# Tuning a minibinder against a Synechococcales PIN domain

The surface this binder covers, on a PIN domain-containing protein from Synechococcales, is largely helical. Phenylalanine, valine, alanine and leucine side chains form a nonpolar patch, bordered by an aspartate, arginines and glutamines. The 75-residue minibinder lays its second and third helices across it. All structures and binding effects described here are predictions from computer models of the interface, not measurements.

Target sequence: MILFCDTSALMKLLVDEAQSDQMRQISTTVDAIGVCRISWAETMAALARLQREDPVCNEDVEQARQHLIQSWKTFTIVEVSQPLVETAGRFADVFALRGYDSVQLAAAHELHINAEQSVLFACYDRRLNQAAQLLQLEVLP

Starting binder: QTFEETYRDVRRLVERTFRELGRYGPREQLRLLFRAYSAAVDAEDDMKAAGSDDRAMYAGLDAMKRDVQQAYRAL

In silico complex, binder last:
Amino acid sequence: MILFCDTSALMKLLVDEAQSDQMRQISTTVDAIGVCRISWAETMAALARLQREDPVCNEDVEQARQHLIQSWKTFTIVEVSQPLVETAGRFADVFALRGYDSVQLAAAHELHINAEQSVLFACYDRRLNQAAQLLQLEVLP
Amino acid sequence: QTFEETYRDVRRLVERTFRELGRYGPREQLRLLFRAYSAAVDAEDDMKAAGSDDRAMYAGLDAMKRDVQQAYRAL
């Protein structure tokens, strides 16, 4: 089983926030973590924002950056190709998604249709999870 | 609104969606199917959050979700 993390789910693995305990527990039960290539930039941007908004978190943010750097080389990474962004465009239209959410869903969907293993979609957005379920991805409980 | 009333509303939406689906082009068909799917999931989630144990209603919502999902896949 591959745990595909959208960027918000990946953040929960890197810093302590709501649902981090759930994400860490599930991550120990899977064979691999999957992410979209763009999640690097999105995660680094989210970490930088956290640091600007709450300077007390400086040490925690730096630890999260190092954790991401070390973990990234073990992830299954879905590339952002022209065919993938075209699929994302159709998903954005049909499911009324923002562009970056549609790219995340398209990445999970590509992994789902091409992988020999089952894919669990780790996401905490209601609409994005409903779209994933309609596409027959497994979602978090 | 009660769960029974919500369930009835969702069932009517799903039935109307299937009845009228052929009147629309392919992209609008997919949007309508997602709307019906989301309504069934929302009703199920609301029942779960309230601790409802109405097995017949859960089974009905589950059947509707499967039917919509199958129709989506066929397009």
């Amino acid at each position: 089983m591959i745990l595909f993390c959208d960027t918000s789910a990946l953040m929960k693995l890197l810093v302590d926030e709501a649902q981090s305990d759930q994400m860490r527990q599930i991550s120990t039960t899977v064979d691999a973590i999957g992410v979209c290539r763009i999640s690097w930039a999105e995660t680094m941007a989210a970490l930088a924002r956290l640091q600007r908004e709450d300077p007390v978190c400086n040490e925690d943010v730096e630890q999260a950056r190092q954790h991401l750097i070390q973990s990234w080389k073990t992830f299954t990474i879905v590339e952002v190709s022209q065919p993938l962004v075209e699929t994302a465009g159709r998903f954005a239209d049909v499911f009324a998604l923002r562009g970056y959410d549609s790219v995340q869903l398209a990445a999970a969907h590509e992994l789902h249709i091409n992988a020999e293993q089952s894919v669990l979609f780790a996401c905490y957005d209601r609409r994005l999870n409903q779209a994933a379920q309609l596409l027959q991805l497994e979602v978090l409980p | 609104q009660t769960f029974e009333e919500t369930y009835r509303d969702v069932r009517r939406l799903v039935e109307r969606t299937f009845r009228e689906l052929g009147r629309y082009g392919p992209r609008e068909q997919l949007r309508l199917l997602f709307r019906a799917y989301s309504a069934a999931v929302d009703a199920e989630d609301d029942m779960k959050a309230a601790g409802s144990d109405d097995r017949a209603m859960y089974a009905g919502l589950d059947a509707m979700k499967r039917d919509v999902q199958q129709a989506y896949r066929a397009l």

Each mutant is made from the template, the best design so far, and compared with it. Residues numbered up to 75 below belong to the binder, and those from 90 upward belong to the target.

## The nonpolar patch and its charged borders

The first mutant is Arg27Glu/Phe34Val/Val41Thr. In the starting binder, Arg27 forms a salt bridge with target Asp93, Val41 touches Gln130, and Phe34 nestles among Phe95, Arg127, Gln130, Ala131 and Leu134. Put simply, these substitutions are predicted to make the binder stick less tightly. Thr41 still touches Gln130, but Glu27 puts a negative charge beside Asp93, and Val34 reaches only Val94, Phe95 and Leu134. Repulsion and a poorly filled patch may both contribute.

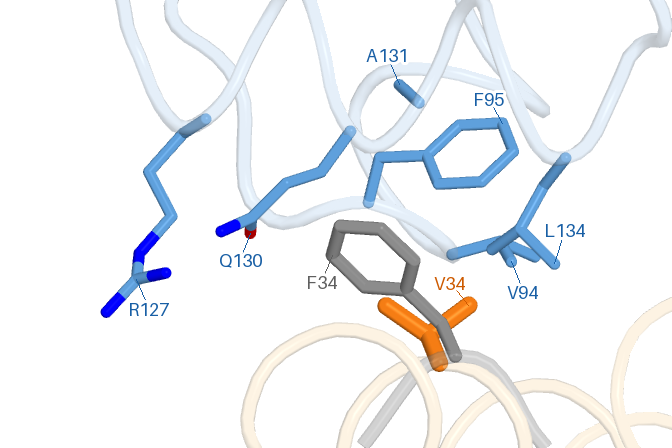
Phe34Val among target Phe95, Ala131 and Leu134, with the old side chain gray, the new one orange and target residues blue. Each close-up shows one of several predicted models, with close polar atoms joined by dashes; some don't hold up in repeat predictions, and the text doesn't count them.

Asp42Tyr replaces a second-helix carboxylate that pairs with target Arg126 and hydrogen-bonds to Gln130. Introducing it sharply decreases predicted affinity. The tyrosine rests against the same residues but makes neither polar bond, which suggests that contact alone cannot replace charge pairing here.

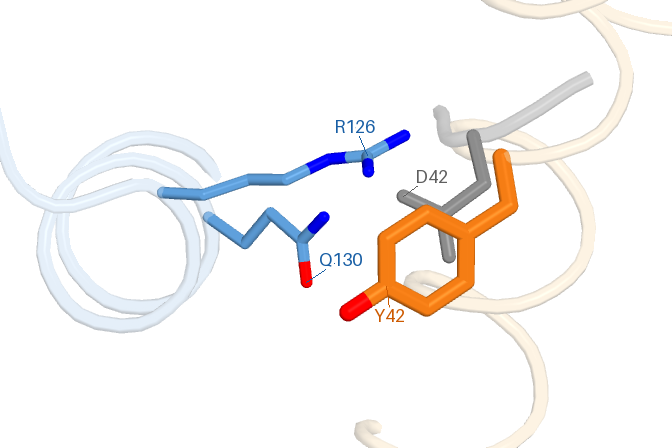
Asp42Tyr beside target Arg126 and Gln130.

Phe34Glu changes only the ring that lies against target Phe95, Ala131 and Leu134. This variant loses much of its computed affinity. It cannot be placed reliably on the target, so its contacts are unknown, but a carboxylate would probably pay heavily for leaving water to enter a nonpolar site.

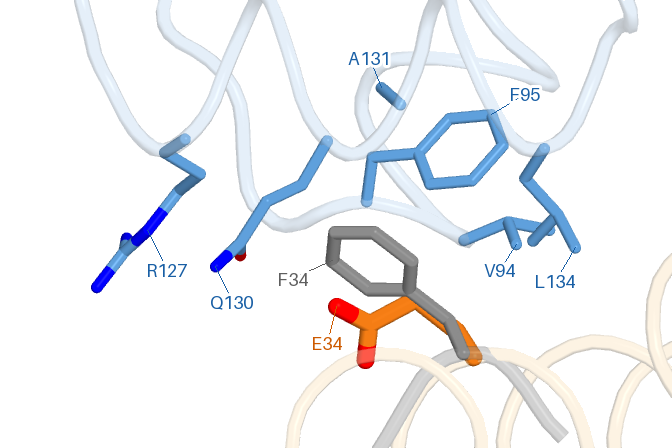
Phe34Glu with target Val94, Phe95, Ala131 and Leu134.

Asp45Glu/Tyr72Arg involves both contacting helices: Asp45 just grazes target Arg126, while Tyr72 covers Phe95, Leu134 and Leu135. The prediction classes this mutant as roughly affinity-neutral, and the template stays. The longer Glu45 forms a salt bridge with Arg126, whereas Arg72 keeps the leucines but gives up Phe95. A gain and a loss may cancel, or neither may matter much.

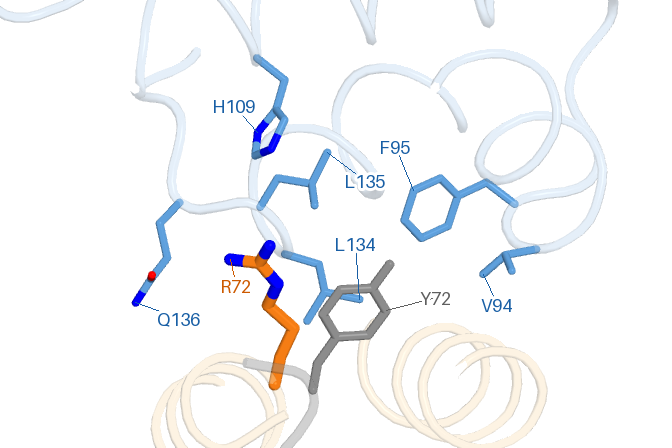
Tyr72Arg near target Phe95, Leu134 and Leu135.

## The glutamine edge

Arg73Ala shortens a third-helix side chain that leans on Gln136, in a target loop, and hydrogen-bonds to it. Put simply, the substitution is predicted to make the binder stick more tightly, and this mutant becomes the template. Ala73 hardly reaches Gln136, so the contacts do not explain the gain. Alanine's preference for helices, or the cost of immobilizing a flexible arginine, might play a part.

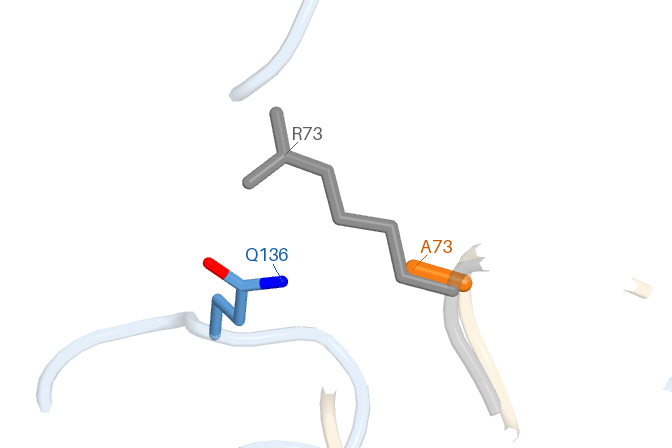
Arg73Ala next to target Gln136.

Tyr37Gln/Val41Tyr moves an aromatic ring one turn along the second helix. In the template, Tyr37 lies on target Gln133 and Leu134, and Val41 on Gln130. Introducing the pair greatly decreases modelled affinity. Tyr41 adds a hydrogen bond to Gln133, but Gln37 retains only Leu134, and binder Asp42 loses its bond to Gln130. A ring at 41 seems unable to stand in for one at 37, though the two effects are not separated.

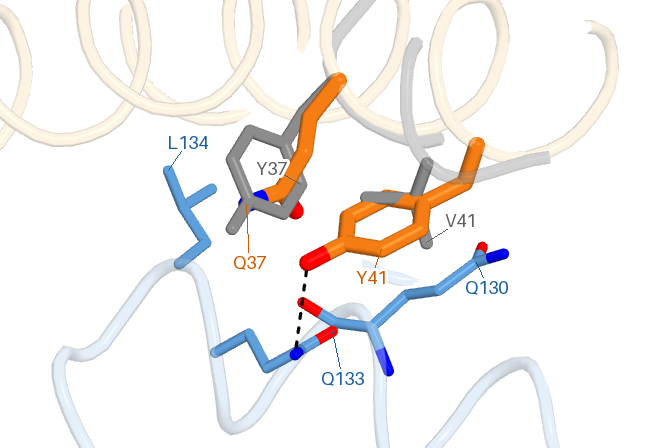
Tyr37Gln/Val41Tyr facing target Gln130, Gln133 and Leu134.

## Across the patch, from Asp93 to Arg126

In Arg27Lys/Asp45Trp, the outgoing arginine touches target Arg90 and pairs with Asp93, while the aspartate has no consistent partner. This variant suffers a large predicted loss of affinity. Lys27 preserves the salt bridge but not the Arg90 contact, and Trp45 settles against Arg126. The contacts do not readily explain so large a drop, although removing negative charge near Arg126 is a candidate.

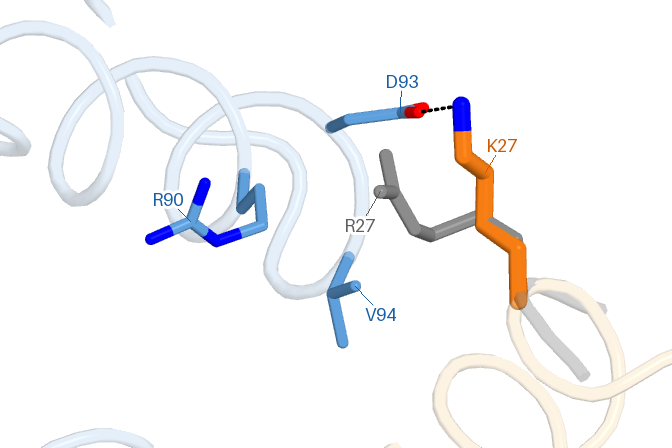
Arg27Lys beside target Arg90, Asp93 and Val94.

Phe34Tyr/Asp42Asn adds a hydroxyl to the ring in the nonpolar patch and neutralizes the partner of target Arg126 and Gln130. The mutant is computed to be strongly affinity-reducing. Tyr34 hydrogen-bonds to Gln130 but leaves Arg127, and Asn42 makes only a hydrogen bond to Arg126. Either the lost charge or a partly buried hydroxyl could be responsible, conservative as both changes look.

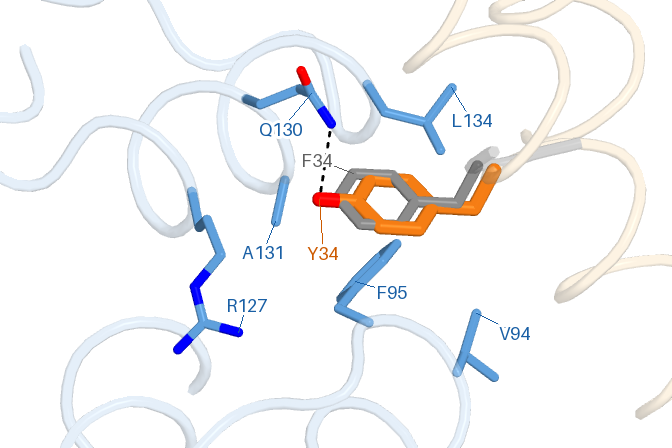
Phe34Tyr among target Phe95, Arg127, Gln130 and Leu134.

Phe34Leu/Asp42Tyr/Gln69Ile alters those same two positions along with Gln69, which touches target Leu134 and hydrogen-bonds to the backbone of Gln133. Put simply, the binder is expected to stick far less tightly. No dependable bound arrangement emerges. Asp42Tyr was damaging alone and may suffice here, so little can be concluded about its companions.

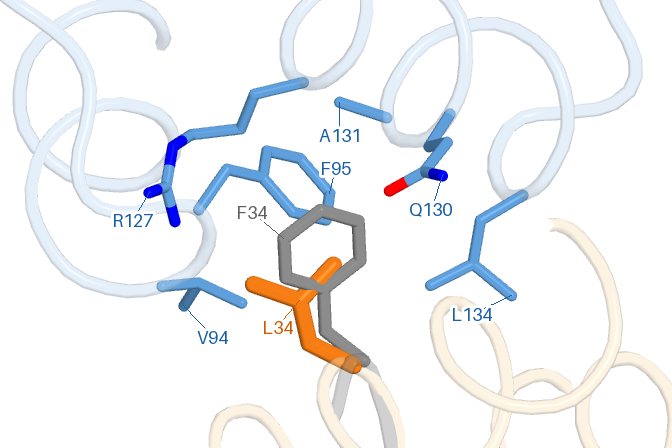
Phe34Leu, laid onto the template's pose, with target Phe95, Ala131 and Leu134.

Arg27Asn/Gln69Val replaces the residues that bond to target Asp93 and to the Gln133 backbone. Introducing both leaves predicted affinity about unchanged, and neither is carried forward. Asn27 touches only Arg90, and Val69 rests on Leu134 and Gln136. The lost bonds appear dispensable in this setting, perhaps because binder Arg31 also pairs with Asp93 and Leu30 gains nonpolar contacts.

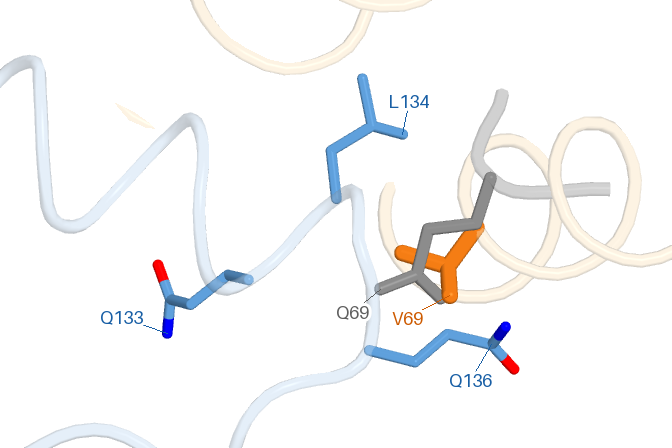
Gln69Val near target Gln133, Leu134 and Gln136.

Phe34Trp/Val41Gln enlarges the ring on target Phe95, Ala131 and Leu134, and puts an amide where valine touches Gln130. This variant gains predicted affinity and becomes the template, with Ala73 retained. Trp34 reaches Val94 instead of Arg127, and Gln41 stays against Gln130. Binder Ser38 loses its hydrogen bond to Gln130, while new salt bridges join Asp42 to Arg127 and Asp46 to Arg126. These may help, but neither substitution can be credited alone.

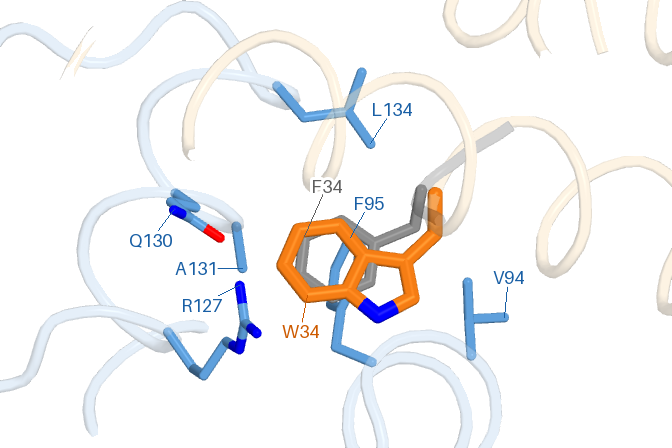
Phe34Trp among target Val94, Phe95, Arg127 and Leu134.

## Along the target helix from Arg126 to Leu134

Tyr37Trp/Gln41Tyr adds bulk where Tyr37 meets target Gln133 and Leu134 and where Gln41 meets Gln130. It is classed as about affinity-neutral in the prediction, so the template stands. Both residues keep their partners and add hydrogen bonds, Trp37 to the Gln130 backbone and Tyr41 to Gln133, while Asp46 loses its salt bridge. Tyrosine at 41 can evidently be tolerated, which casts suspicion on Gln37 in the earlier pairing.

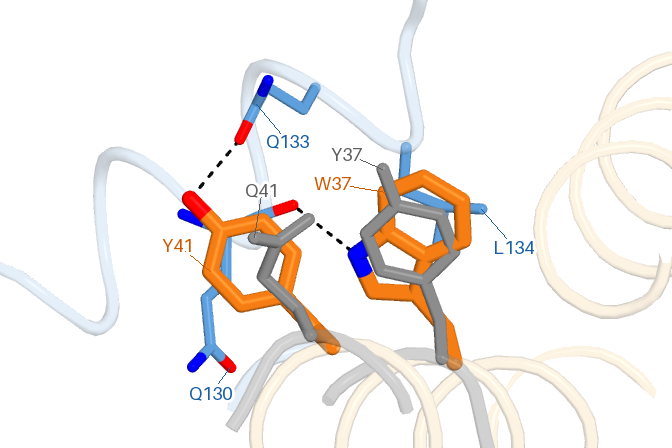
Tyr37Trp/Gln41Tyr facing target Gln130, Gln133 and Leu134.

Asp45Asn removes the charge from a residue that, in the current template, forms a salt bridge with target Arg126. Put simply, the modelled binder sticks less tightly. Asn45 only brushes Arg126 and Gln130, and the neighboring Asp46 also loses its bridge. Because the side chain barely changes size, negative charge is probably what matters.

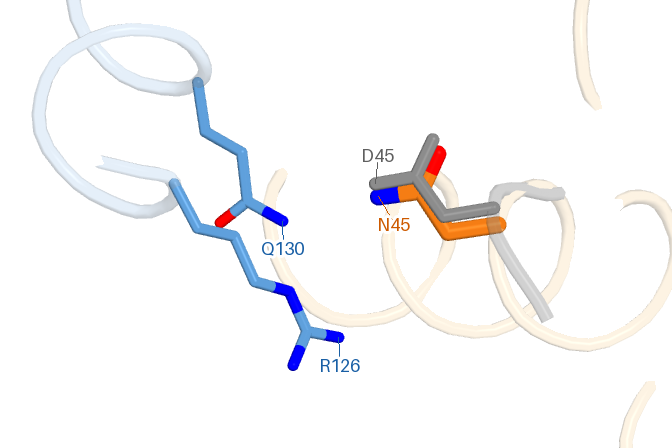
Asp45Asn beside target Arg126 and Gln130.

Arg27Asp/Tyr37Gln/Asp46Ala replaces a partner of target Asp93, the ring over Gln133 and Leu134, and a partner of Arg126. Introducing all three markedly decreases computed affinity. Asp27 pairs with Arg90 instead and Gln37 bonds to the Gln130 backbone, but Ala46 makes no lasting contact. Binder Asp42 also lets go of Arg127 and Gln130, and Gln69 of the Gln133 backbone. The new bonds apparently cannot offset the missing ring and these wider losses.

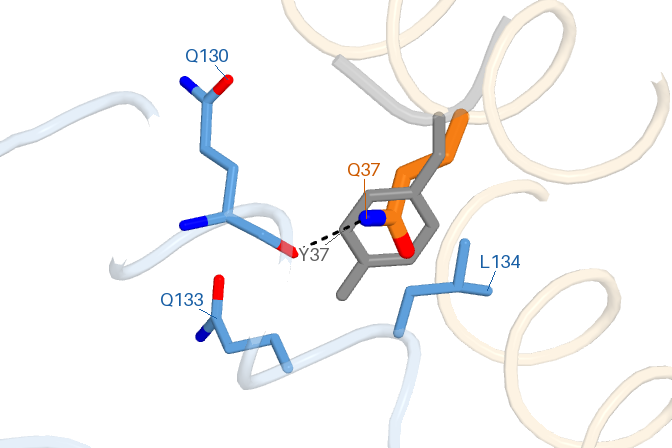
Tyr37Gln with target Gln130, Gln133 and Leu134.

Arg31Lys/Tyr37Arg/Gln69Tyr changes the other arginine paired with target Asp93, plus two residues that contact Gln133 and Leu134. This mutant is predicted to be strongly affinity-reducing. Its position on the target is too uncertain for contacts to be read. Losing the ring at 37 is one plausible cause, but any of the three substitutions could contribute.

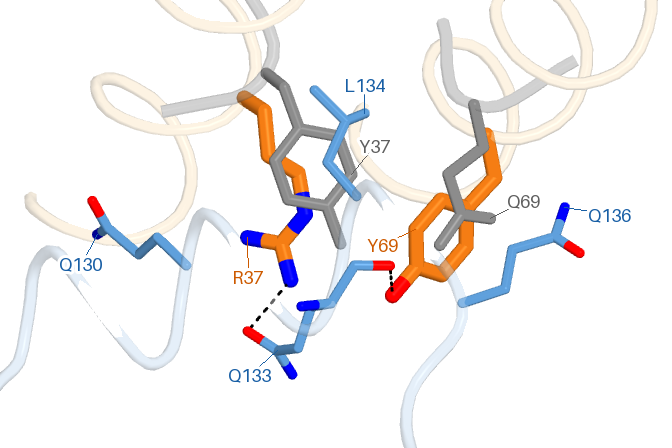
Gln69Tyr and Tyr37Arg near target Gln130, Gln133, Leu134 and Gln136.

Asp42Gln puts a longer, neutral side chain in place of the carboxylate that now engages target Arg126, Arg127 and Gln130. Put simply, it is predicted to loosen the binder's hold. Gln42 finds no stable partner, Asp46 loses its salt bridge, and Tyr72 slips off Phe95 and Leu134. Such distant changes suggest that Asp42 helps position the whole binder.

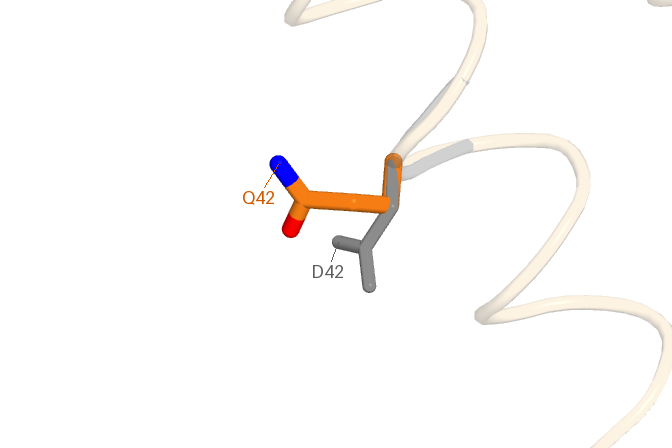
Asp42Gln, with the old binder laid onto the new pose and no target residue close enough to draw.

Arg27Pro/Tyr37Gln/Asp42Tyr spans the second helix, changing residues that meet target Asp93, Leu134 and Arg126, respectively. Introducing them steeply decreases predicted affinity, and modelling yields no trustworthy complex. Proline can disturb a helix, but losing the ring at 37 and the charge at 42 may be explanation enough.

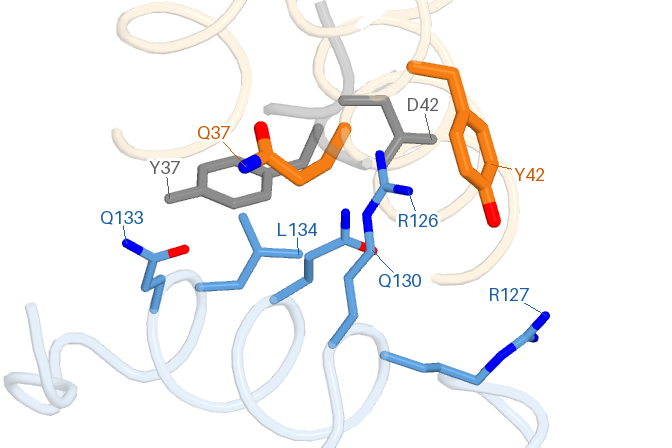
Asp42Tyr and Tyr37Gln with target Arg126, Arg127, Gln130, Gln133 and Leu134.

## Over target Val94 and Leu134

Leu30Gly/Trp34Phe/Tyr37Phe removes a side chain touching target Val94, shrinks the ring in the nonpolar patch, and strips the hydroxyl from the ring on Gln133 and Leu134. The variant gains computed affinity and becomes the template. Gly30 scarcely meets Val94, which binder Arg31 now contacts. Phe34 regains Arg127, Phe37 keeps the tyrosine's partners, and Ser38 again bonds to Gln130. Yet the salt bridges from Asp45 and Asp46 to Arg126, and from Asp42 to Arg127, disappear. The helix may sit more comfortably, but the contacts single out no cause.

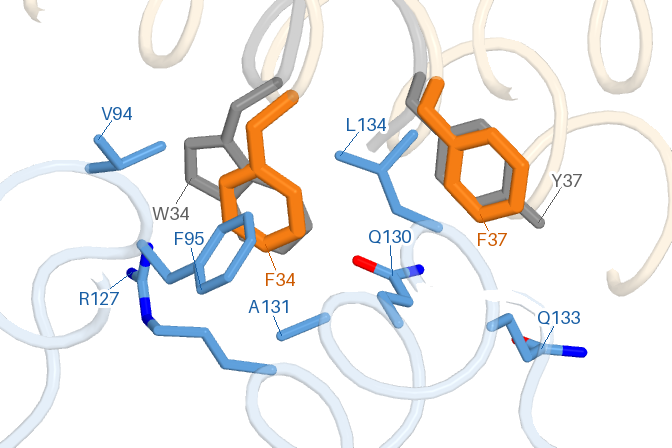
Trp34Phe and Tyr37Phe against target Phe95, Arg127, Gln133 and Leu134.

Phe37Ile exchanges the ring on target Gln133 and Leu134 for a branched aliphatic side chain. The prediction classes it as affinity-reducing, and Phe37 stays. Ile37 touches the same residues, so the partners alone do not explain the loss. A flat ring probably covers this surface better, and isoleucine's branch near the backbone may fit less easily.

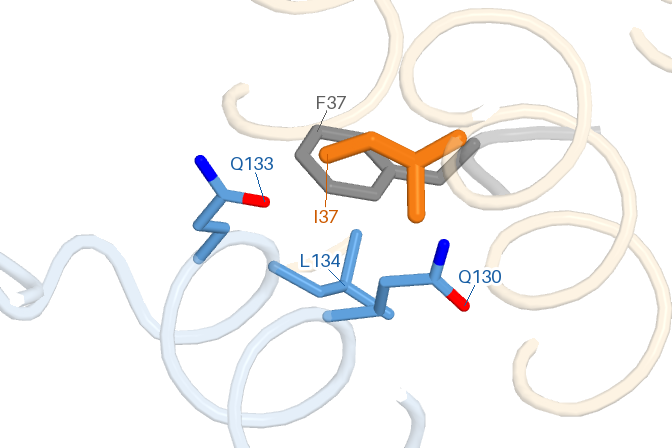
Phe37Ile beside target Gln130, Gln133 and Leu134.

## The interface as a whole

The best design carries Leu30Gly/Tyr37Phe/Val41Gln/Arg73Ala, with position 34 back at phenylalanine. It is predicted to bind far more tightly than the starting binder, and its interface is modelled with confidence.

Final binder: QTFEETYRDVRRLVERTFRELGRYGPREQGRLLFRAFSAAQDAEDDMKAAGSDDRAMYAGLDAMKRDVQQAYAAL

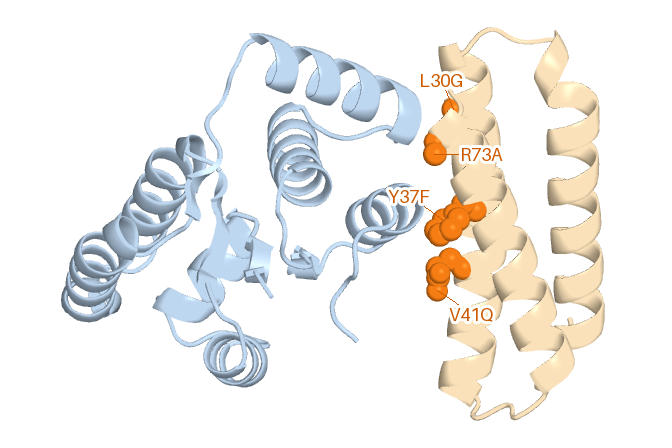
The final complex, with the target pale blue, the binder pale orange and side chains that differ from the start as orange spheres.

The predictions favor two aromatic side chains on the binder's second helix. Position 34 suits phenylalanine or tryptophan, filling the patch around target Phe95, Ala131 and Leu134. Position 37 suits phenylalanine, tyrosine or tryptophan, lying over Gln133 and Leu134. They also favor aspartate at 42, bonded to target Arg126 and Gln130, with further negative charge nearby at 45.

Around this core, binder Arg27 and Arg31 pair with target Asp93, Ser38 bonds to Gln130, and Gln69 and Tyr72 cover the Leu134 region. Positions 27, 41, 69 and 72 accept replacements in some combinations. Alanine is preferred to arginine at 73, and glycine is accommodated at 30.

The predictions argue against a carboxylate at 34, a nonaromatic residue at 37, and loss of the negative charge at 42 or 45. On this surface, they favor preserving those rings and charges over adding hydrogen bonds at the edges.